# Mutating a helical minibinder against bacterial elongation factor Ts

Target, from bacterial elongation factor Ts: MQLAEMIVTDNNGHVYNHPGNNVLAIVFFEGSDSDVAKEIALQVAAMNPTYLDFDAVPADTISELEVKFREELKESGKPENMIEQILKGKLSKALAEDVLFEQEYIRDGSKKIKNIIPEGFTVSSYTRLSVK

Starting minibinder, 80 residues: SFRAREYRQVLNHFRRIARNALSSEDPEFSLENARFVVSFLIRALRQDAGNDPEKRQILREAEELLAEVERLIAEVRASN

The two are predicted to dock like this:
């Protein structure tokens, strides 16, 4: 039987091997808190986010979603000022599932990943590898 | 390509770990971690590279690094 997980600690990178040995997440970071890096790597492996934060989301991606949702909301017959408020919420929700820092923390769903990041800790990047 | 940059970042990171392993606090642990990750990287690249020259180059470099890491592990174990 494969071990449930293997955790590798390094000054600038933390590795999480998901049980089953077919997914590996690597988090590159600055700071000293390897426990936080571990939790982020686990989140990346489980949830496969495309973007680190909202700033990483391409403007074209945001515009395409905005147009789509606005068309749907206009069909609903709602007032324009209500449409703008609902649109902002729909955009944020749709993007958050694919944005690491906006994802719900899988170990404690009352928090987002951005809320577990301590002062002085920076995620530089991350990679998720998968094999069959 | 974007995916190639990610693969190269992993390779470069663990190449540095391997190069510094003998001066680290726990050389065998560092080298075994590098072996594990580089082996996984090779598996991922073999599935993904196809005929992409950039990914094929990274794969060759990863295979070379794995061989070096295996050699270093043998050296460390022989000296214990």
């Amino acid at each position: 039987m494969q071990l449930a997980e293997m955790i590798v600690t390094d000054n600038n990178g933390h590795v999480y091997n998901h049980p089953g040995n077919n997914v590996l997440a690597i988090v590159f970071f600055e700071g000293s808190d390897s426990d936080v890096a571990k939790e982020i790597a686990l989140q990346v492996a489980a949830m496969n986010p495309t973007y680190l934060d909202f700033d990483a989301v391409p403007a074209d991606t945001i515009s395409e979603l905005e147009v789509k949702f606005r068309e749907e909301l206009k069909e609903s017959g709602k007032p324009e000022n209500m449409i703008e408020q609902i649109l902002k919420g729909k955009l944020s929700k749709a993007l958050a599932e694919d944005v690491l820092f906006e994802q719900e923390y899988i170990r404690d769903g009352s928090k987002k990943i951005k809320n577990i990041i301590p002062e002085g800790f920076t995620v530089s990047s991350y990679t998720r590898l998968s094999v069959k | 390509s974007f995916r190639a940059r990610e693969y190269r970042q992993v390779l470069n990171h663990f190449r540095r770990i391997a190069r510094n392993a003998l001066s680290s606090e726990d050389p065998e642990f560092s080298l075994e971690n590098a072996r594990f990750v580089v082996s996984f990287l090779i598996r991922a690249l073999r599935q993904d590279a196809g005929n992409d020259p950039e990914k094929r180059q990274i794969l060759r470099e990863a295979e070379e690094l794995l061989a070096e890491v295996e050699r270093l592990i043998a050296e460390v174990r022989a000296s214990n």

The site is a face of target strands bearing Met6, Val8, Val15, Leu24, Ile26, Phe28, Thr127 and Leu129, bordered by loops holding Asn21, Asn22, Val131 and Lys132. The binder lays helices 1 and 2 across it. Every structure and every effect on binding here comes from computation, with nothing measured. Each design is built on the best so far, the baseline, and compared with it.

## Phe14Tyr and Ala44Trp

The binder's Phe14, in helix 1, rests on target Val15, while Ala44, in helix 2, only grazes target Ser130 and Val131. With Phe14Tyr and Ala44Trp, the predicted grip loosens, so neither is kept.

Trp44 packs against target Leu129, Ser130 and Val131, Tyr14 nearly loses Val15, and the binder's Val10 reaches target Phe28. The bulky indole or the added hydroxyl may fit poorly, but the pair cannot separate these explanations.

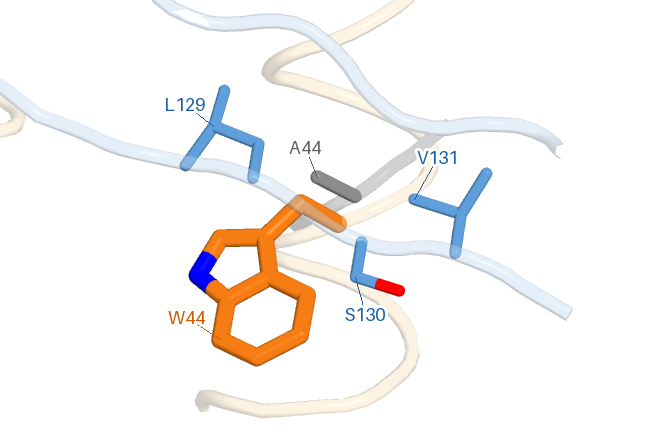
Ala44Trp beside target Leu129, Ser130 and Val131, with the old side chain gray, the new one orange and target residues blue. Here and below, any dashes link polar atoms that lie close in one sampled model; the description keeps to bonds found in a majority of the models.

## Glu6Gln

Next is Glu6Gln in helix 1, where the glutamate just brushes target Tyr126 and Thr127. Predicted binding holds, and the baseline stays.

Gln6 packs on Thr127. Swapping an acid for a similarly sized amide seems to matter little while this position is so loosely engaged.

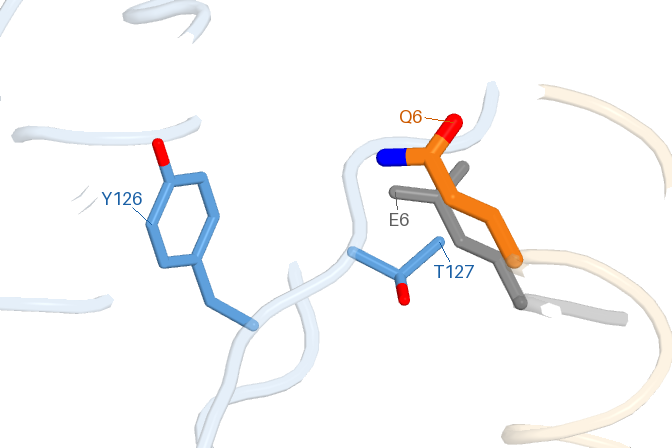
Glu6Gln with target Tyr126 and Thr127.

## Phe40Leu

Phe40, in helix 2, sits among target Asn22, Val23, Leu24, Leu129 and Val131. Given Phe40Leu, the model expects greatly diminished binding, and Phe40 stays.

Leu40 keeps Leu24, Leu129 and Val131 but loses Asn22 and Val23. New contacts from the binder's Phe36 to target Asn21 and its Leu41 to target Leu129 do not compensate. Leucine is hydrophobic, but probably too short to span this pocket.

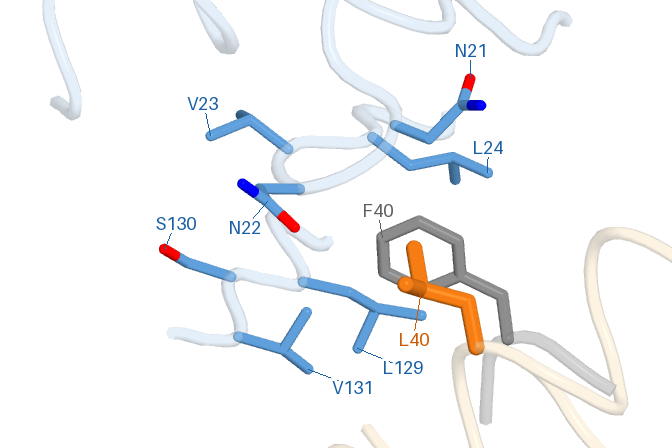
Phe40Leu among target Asn22, Val23, Leu24, Leu129 and Val131.

## Arg43Ser and Gln47Arg

Further along helix 2, Arg43 and Gln47 both lie against target Val131, hydrogen bonding to the backbone of target Asn21 and Lys132 respectively. As a result of Arg43Ser and Gln47Arg, computed affinity decreases, and the pair is dropped.

Ser43 keeps Val131 but loses the Asn21 bond. Arg47 bonds to the backbone of target Ser130 and Lys132 and packs on Val131 and Lys132, while the binder's Phe40 gains Asn21. Either mutation could be responsible for the decline.

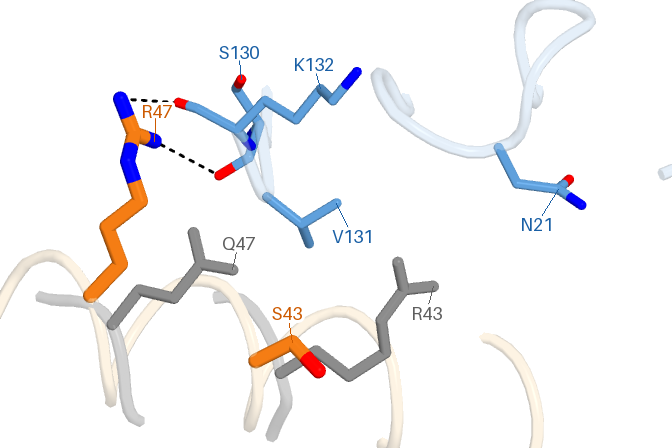
Arg43Ser and Gln47Arg near target Asn21, Ser130, Val131 and Lys132.

## Val10Ile

Val10Ile lengthens a helix 1 side chain that sits on target Ile26 and Thr127. The modelled grip stays much as it was, so valine remains.

Ile10 keeps both partners and adds target Leu129, and the binder's Phe36 picks up target Asn21. There appears to be room for the extra carbon, but little reward for it.

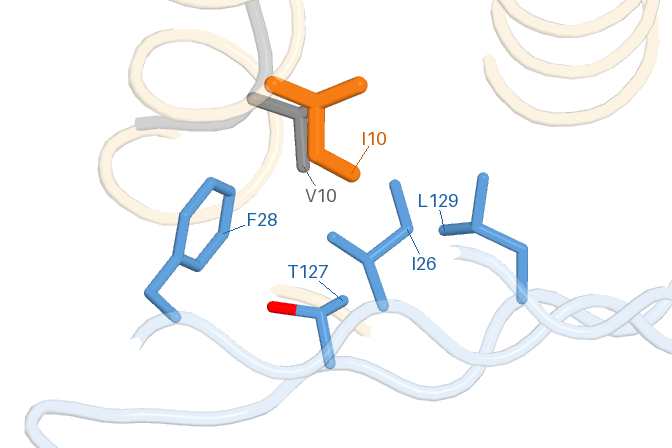
Val10Ile with target Ile26, Phe28, Thr127 and Leu129.

## Phe40Asp

Phe40Asp puts a carboxylate where the ring meets target Asn22, Val23, Leu24, Leu129 and Val131. Predicted binding worsens drastically, and the mutation is discarded.

The model cannot place this binder reliably, so there are no new contacts to interpret. Burying a short, charged side chain in a largely hydrophobic pocket would probably cost both packing and favorable interactions with water.

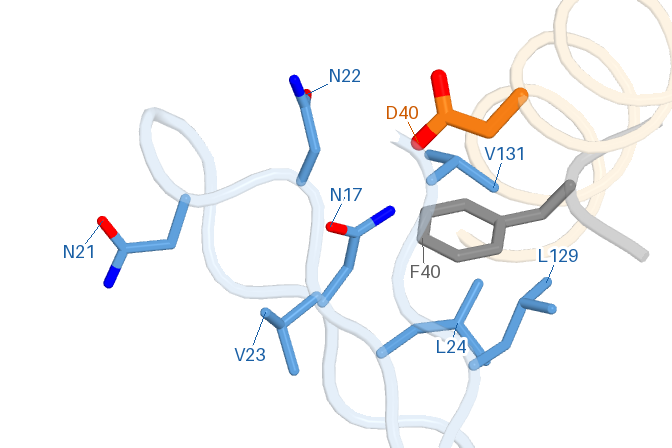
Phe40Asp with target Asn22, Val23, Leu24, Leu129 and Val131.

## Phe40Asn and Gln47Arg

This design replaces the same ring and also Gln47, which touches target Val131 and bonds to the Lys132 backbone. Given Phe40Asn and Gln47Arg, expected binding is far weaker, and the baseline is unchanged.

The binder's placement is again uncertain. A small polar group at position 40 is a plausible culprit in light of the aspartate result, though Arg47 may contribute.

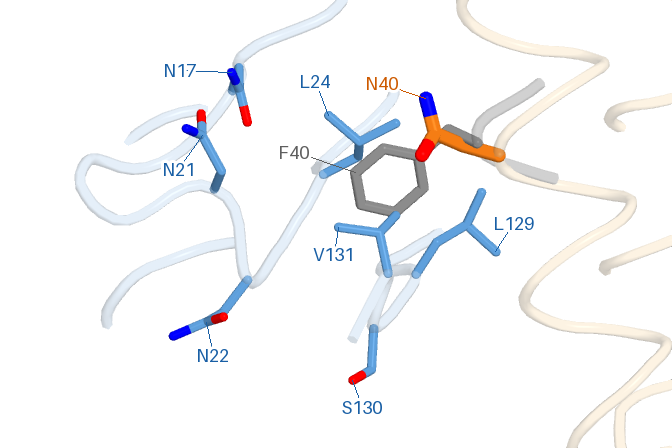
Phe40Asn with target Asn22, Leu24, Leu129 and Val131.

## Phe40Met

Phe40Met offers a flexible chain to the ring's partners, target Asn22, Val23, Leu24, Leu129 and Val131. As a result, computed affinity holds, and Phe40 is retained.

Met40 reaches all of them, plus target Ser130. The binder's Phe36 and Leu41 gain target Asn21 and Leu129 respectively, and its Arg43 bonds to target Asn22. Taken together, the variants suggest that this pocket needs a hydrophobic side chain with reach, and that aromaticity is optional.

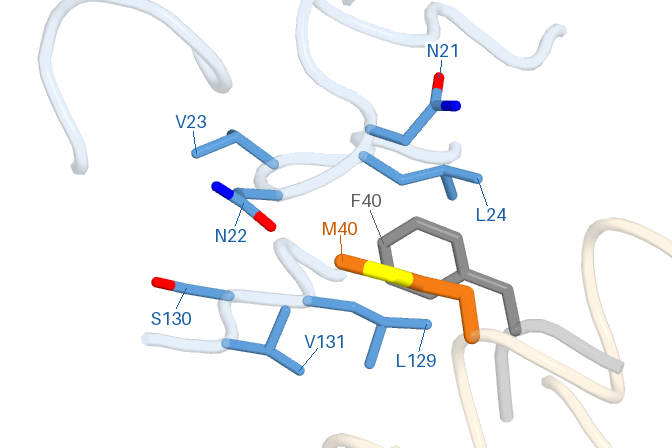
Phe40Met among target Asn22, Val23, Leu24, Leu129, Ser130 and Val131.

## Val10Ala and Arg43Asn

Val10Ala trims the residue lying on target Ile26 and Thr127, while Arg43Asn shortens the one touching target Val131 and bonding to the Asn21 backbone. The predicted grip is about the same, and neither is adopted.

Ala10 only skims target Ile26 and Leu129, and Asn43 skims Val131. In helix 1, Gln9 gains a bond to target Thr127, His13 meets target Gly13 and Phe14 meets Ile26. In helix 2, Phe36 loses target Leu24 and Val37 loses target Val15. The interface may be resettling enough to offset the smaller side chains.

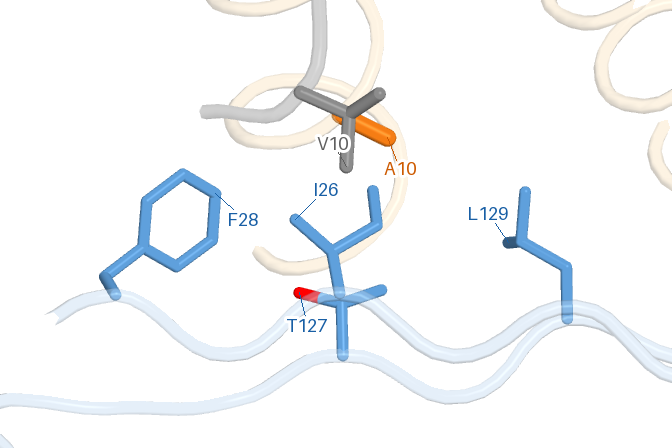
Val10Ala with target Ile26, Phe28, Thr127 and Leu129.

## Phe14Leu

Now comes Phe14Leu, removing the helix 1 ring that rests on target Val15. Modelled binding holds, and Phe14 stays.

Leu14 makes no consistent contact with the target. The Val15 contact therefore looks dispensable in this baseline, at least while the position remains hydrophobic.

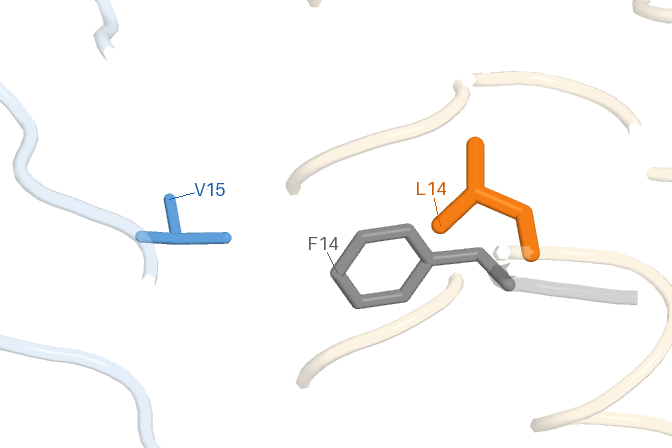
Phe14Leu beside target Val15.

## Gln47Arg

Gln47 packs on target Val131 and bonds to the backbone of target Lys132. Given Gln47Arg alone, the model expects diminished binding, so glutamine is kept.

Arg47 still packs on Val131 but now bonds to that residue's backbone. Losing the Lys132 bond is an incomplete explanation, since the weaker design with Ser43 retained it. A positive charge close to Lys132 may be unfavorable in both.

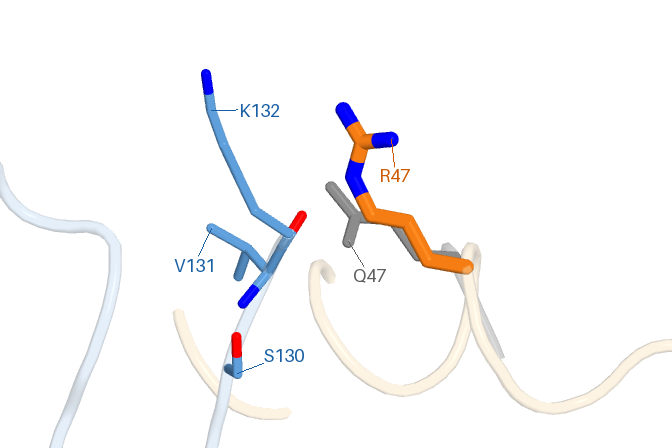
Gln47Arg with target Ser130, Val131 and Lys132.

## Ile17Met

Ile17, in helix 1, makes only glancing contact with target Asp10. As a result of Ile17Met, predicted affinity increases, and this design becomes the baseline.

Met17 packs on target Val8. Helix 2 also gains contacts: Val37 with target Leu24, Phe40 with target Asn21, and Leu41 with target Leu129. The longer, unbranched side chain probably reaches a hydrophobic surface that isoleucine misses, which may help seat both helices.

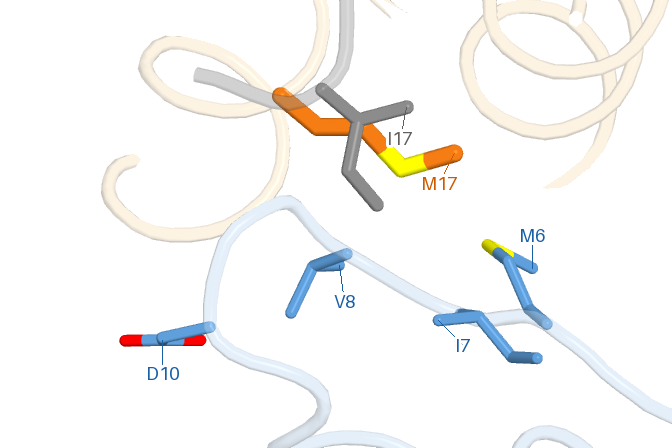
Ile17Met with target Met6, Ile7, Val8 and Asp10.

## Phe14Asn

In the Met17 baseline, the binder's Phe14 lies against target Met6. With Phe14Asn, the computed grip loosens sharply, and the mutation is dropped.

Asn14 finds no lasting partner on the target, and the helix 2 contacts that arrived with Met17 disappear. Leucine also lost target contact here yet was tolerated, although in the earlier baseline. The likely difference is that asparagine is polar and a poor helix former, so it may unsettle the binder's own packing.

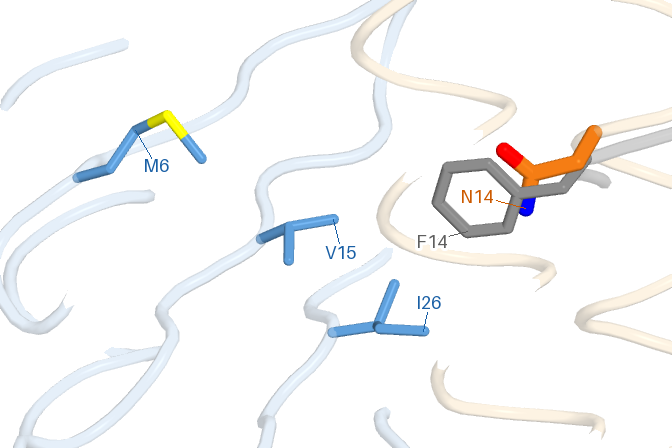
Phe14Asn with target Met6, Val15 and Ile26.

## His13Leu and Val37Ile

This design combines His13Leu in helix 1, where histidine touches target Val8 and Phe28, with Val37Ile in helix 2, where valine touches target Val15 and Leu24. Predicted binding improves, and both join Met17 in the baseline.

Leu13 packs on target Gly13 and Phe28, and Ile37 on target Met6 and Leu24. The binder's Phe14 now meets target Leu24 and Ile26, and Met17 adds target Val15. Meanwhile Leu41 loses target Leu129, and Arg43 loses its bond to target Asn21. Better hydrophobic packing across the strands probably outweighs these losses, though neither mutation can be credited alone.

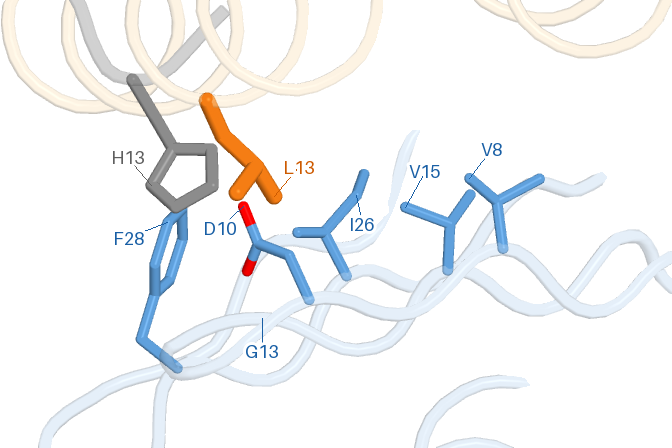
His13Leu with target Val8, Gly13, Val15 and Phe28.

## Asn20Glu

Asn20, in helix 1, has no regular contact with the target. Given Asn20Glu, expected binding is essentially unaltered, and asparagine remains.

Glu20 finds no steady partner either. The position probably lies outside the working interface, where an added charge makes little difference.

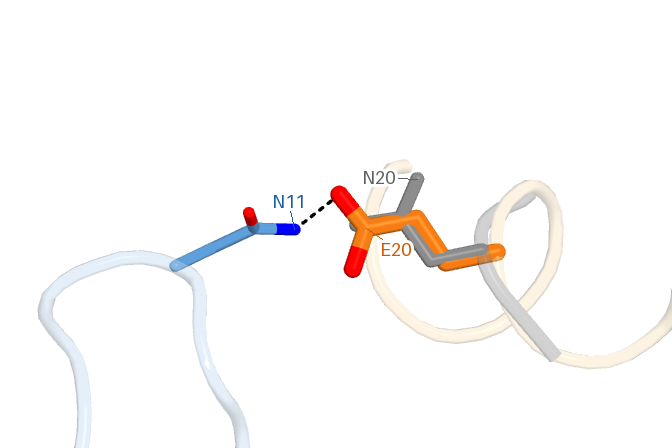
Asn20Glu with target Asn11.

## Glu6Gln alongside Leu13, Met17 and Ile37

In the current baseline, the binder's Glu6 packs on target Thr127 and hydrogen bonds to it. As a result of Glu6Gln, predicted affinity falls steeply, so Glu6 is kept.

Gln6 still touches Thr127 but bonds to the backbone of target Tyr126 instead. The binder's Leu13 loses target Gly13, and its Phe14 loses target Leu24 and Ile26. The carboxylate's bond may now hold helix 1 in position, which would explain why the same swap was harmless when Glu6 was barely engaged.

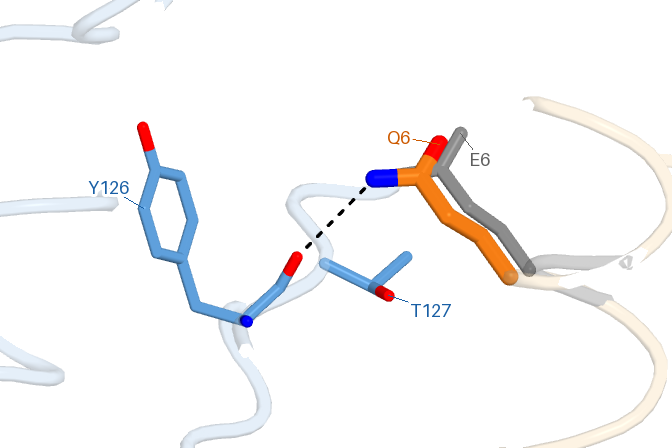
Glu6Gln with target Tyr126 and Thr127.

## The resulting design

The best design overall carries His13Leu, Ile17Met and Val37Ile. Its predicted binding is far better than that of the starting binder, and its interface is modelled with confidence.

Final sequence: SFRAREYRQVLNLFRRMARNALSSEDPEFSLENARFIVSFLIRALRQDAGNDPEKRQILREAEELLAEVERLIAEVRASN

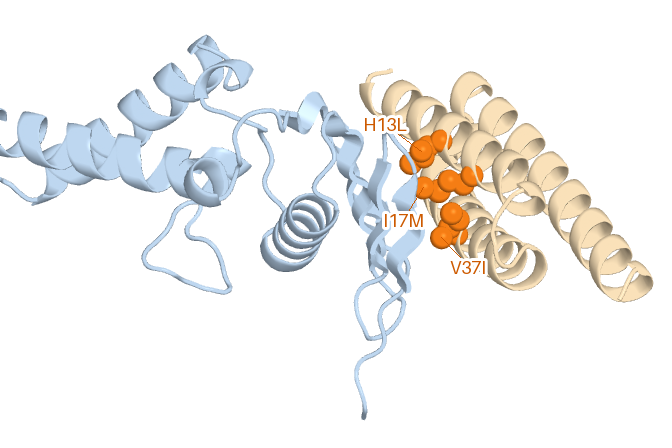
The final complex, with the target pale blue, the binder pale orange and the side chains that differ from the start as orange spheres.

## What this target wants from a binder

The predictions favor a long hydrophobic side chain at binder position 40, phenylalanine or methionine, stretching from target Asn22 and Val23 to Leu129 and Val131. Across the strands, they favor Met17 on target Val8 and Val15, together with the pairing of Leu13 on target Phe28 and Ile37 on target Met6 and Leu24. Binder position 14 appears to need hydrophobic character, with phenylalanine finally covering target Leu24 and Ile26. Binder positions 10 and 20 look more forgiving.

At the edges, the predictions favor Glu6 bonded to target Thr127 and Gln47 bonded to the target's Lys132 backbone. The binder's Arg3 and Gln9 also bond to target Arg128 and Ser125, and Tyr7 covers target Leu129, though none of these was mutated.

The model argues against short or polar residues at binder position 40, asparagine at 14, arginine at 47, and Tyr14 combined with Trp44. It also disfavors glutamine at position 6 once the hydrophobic mutations are in place, so a swap that looks harmless in one baseline is worth rechecking in the next.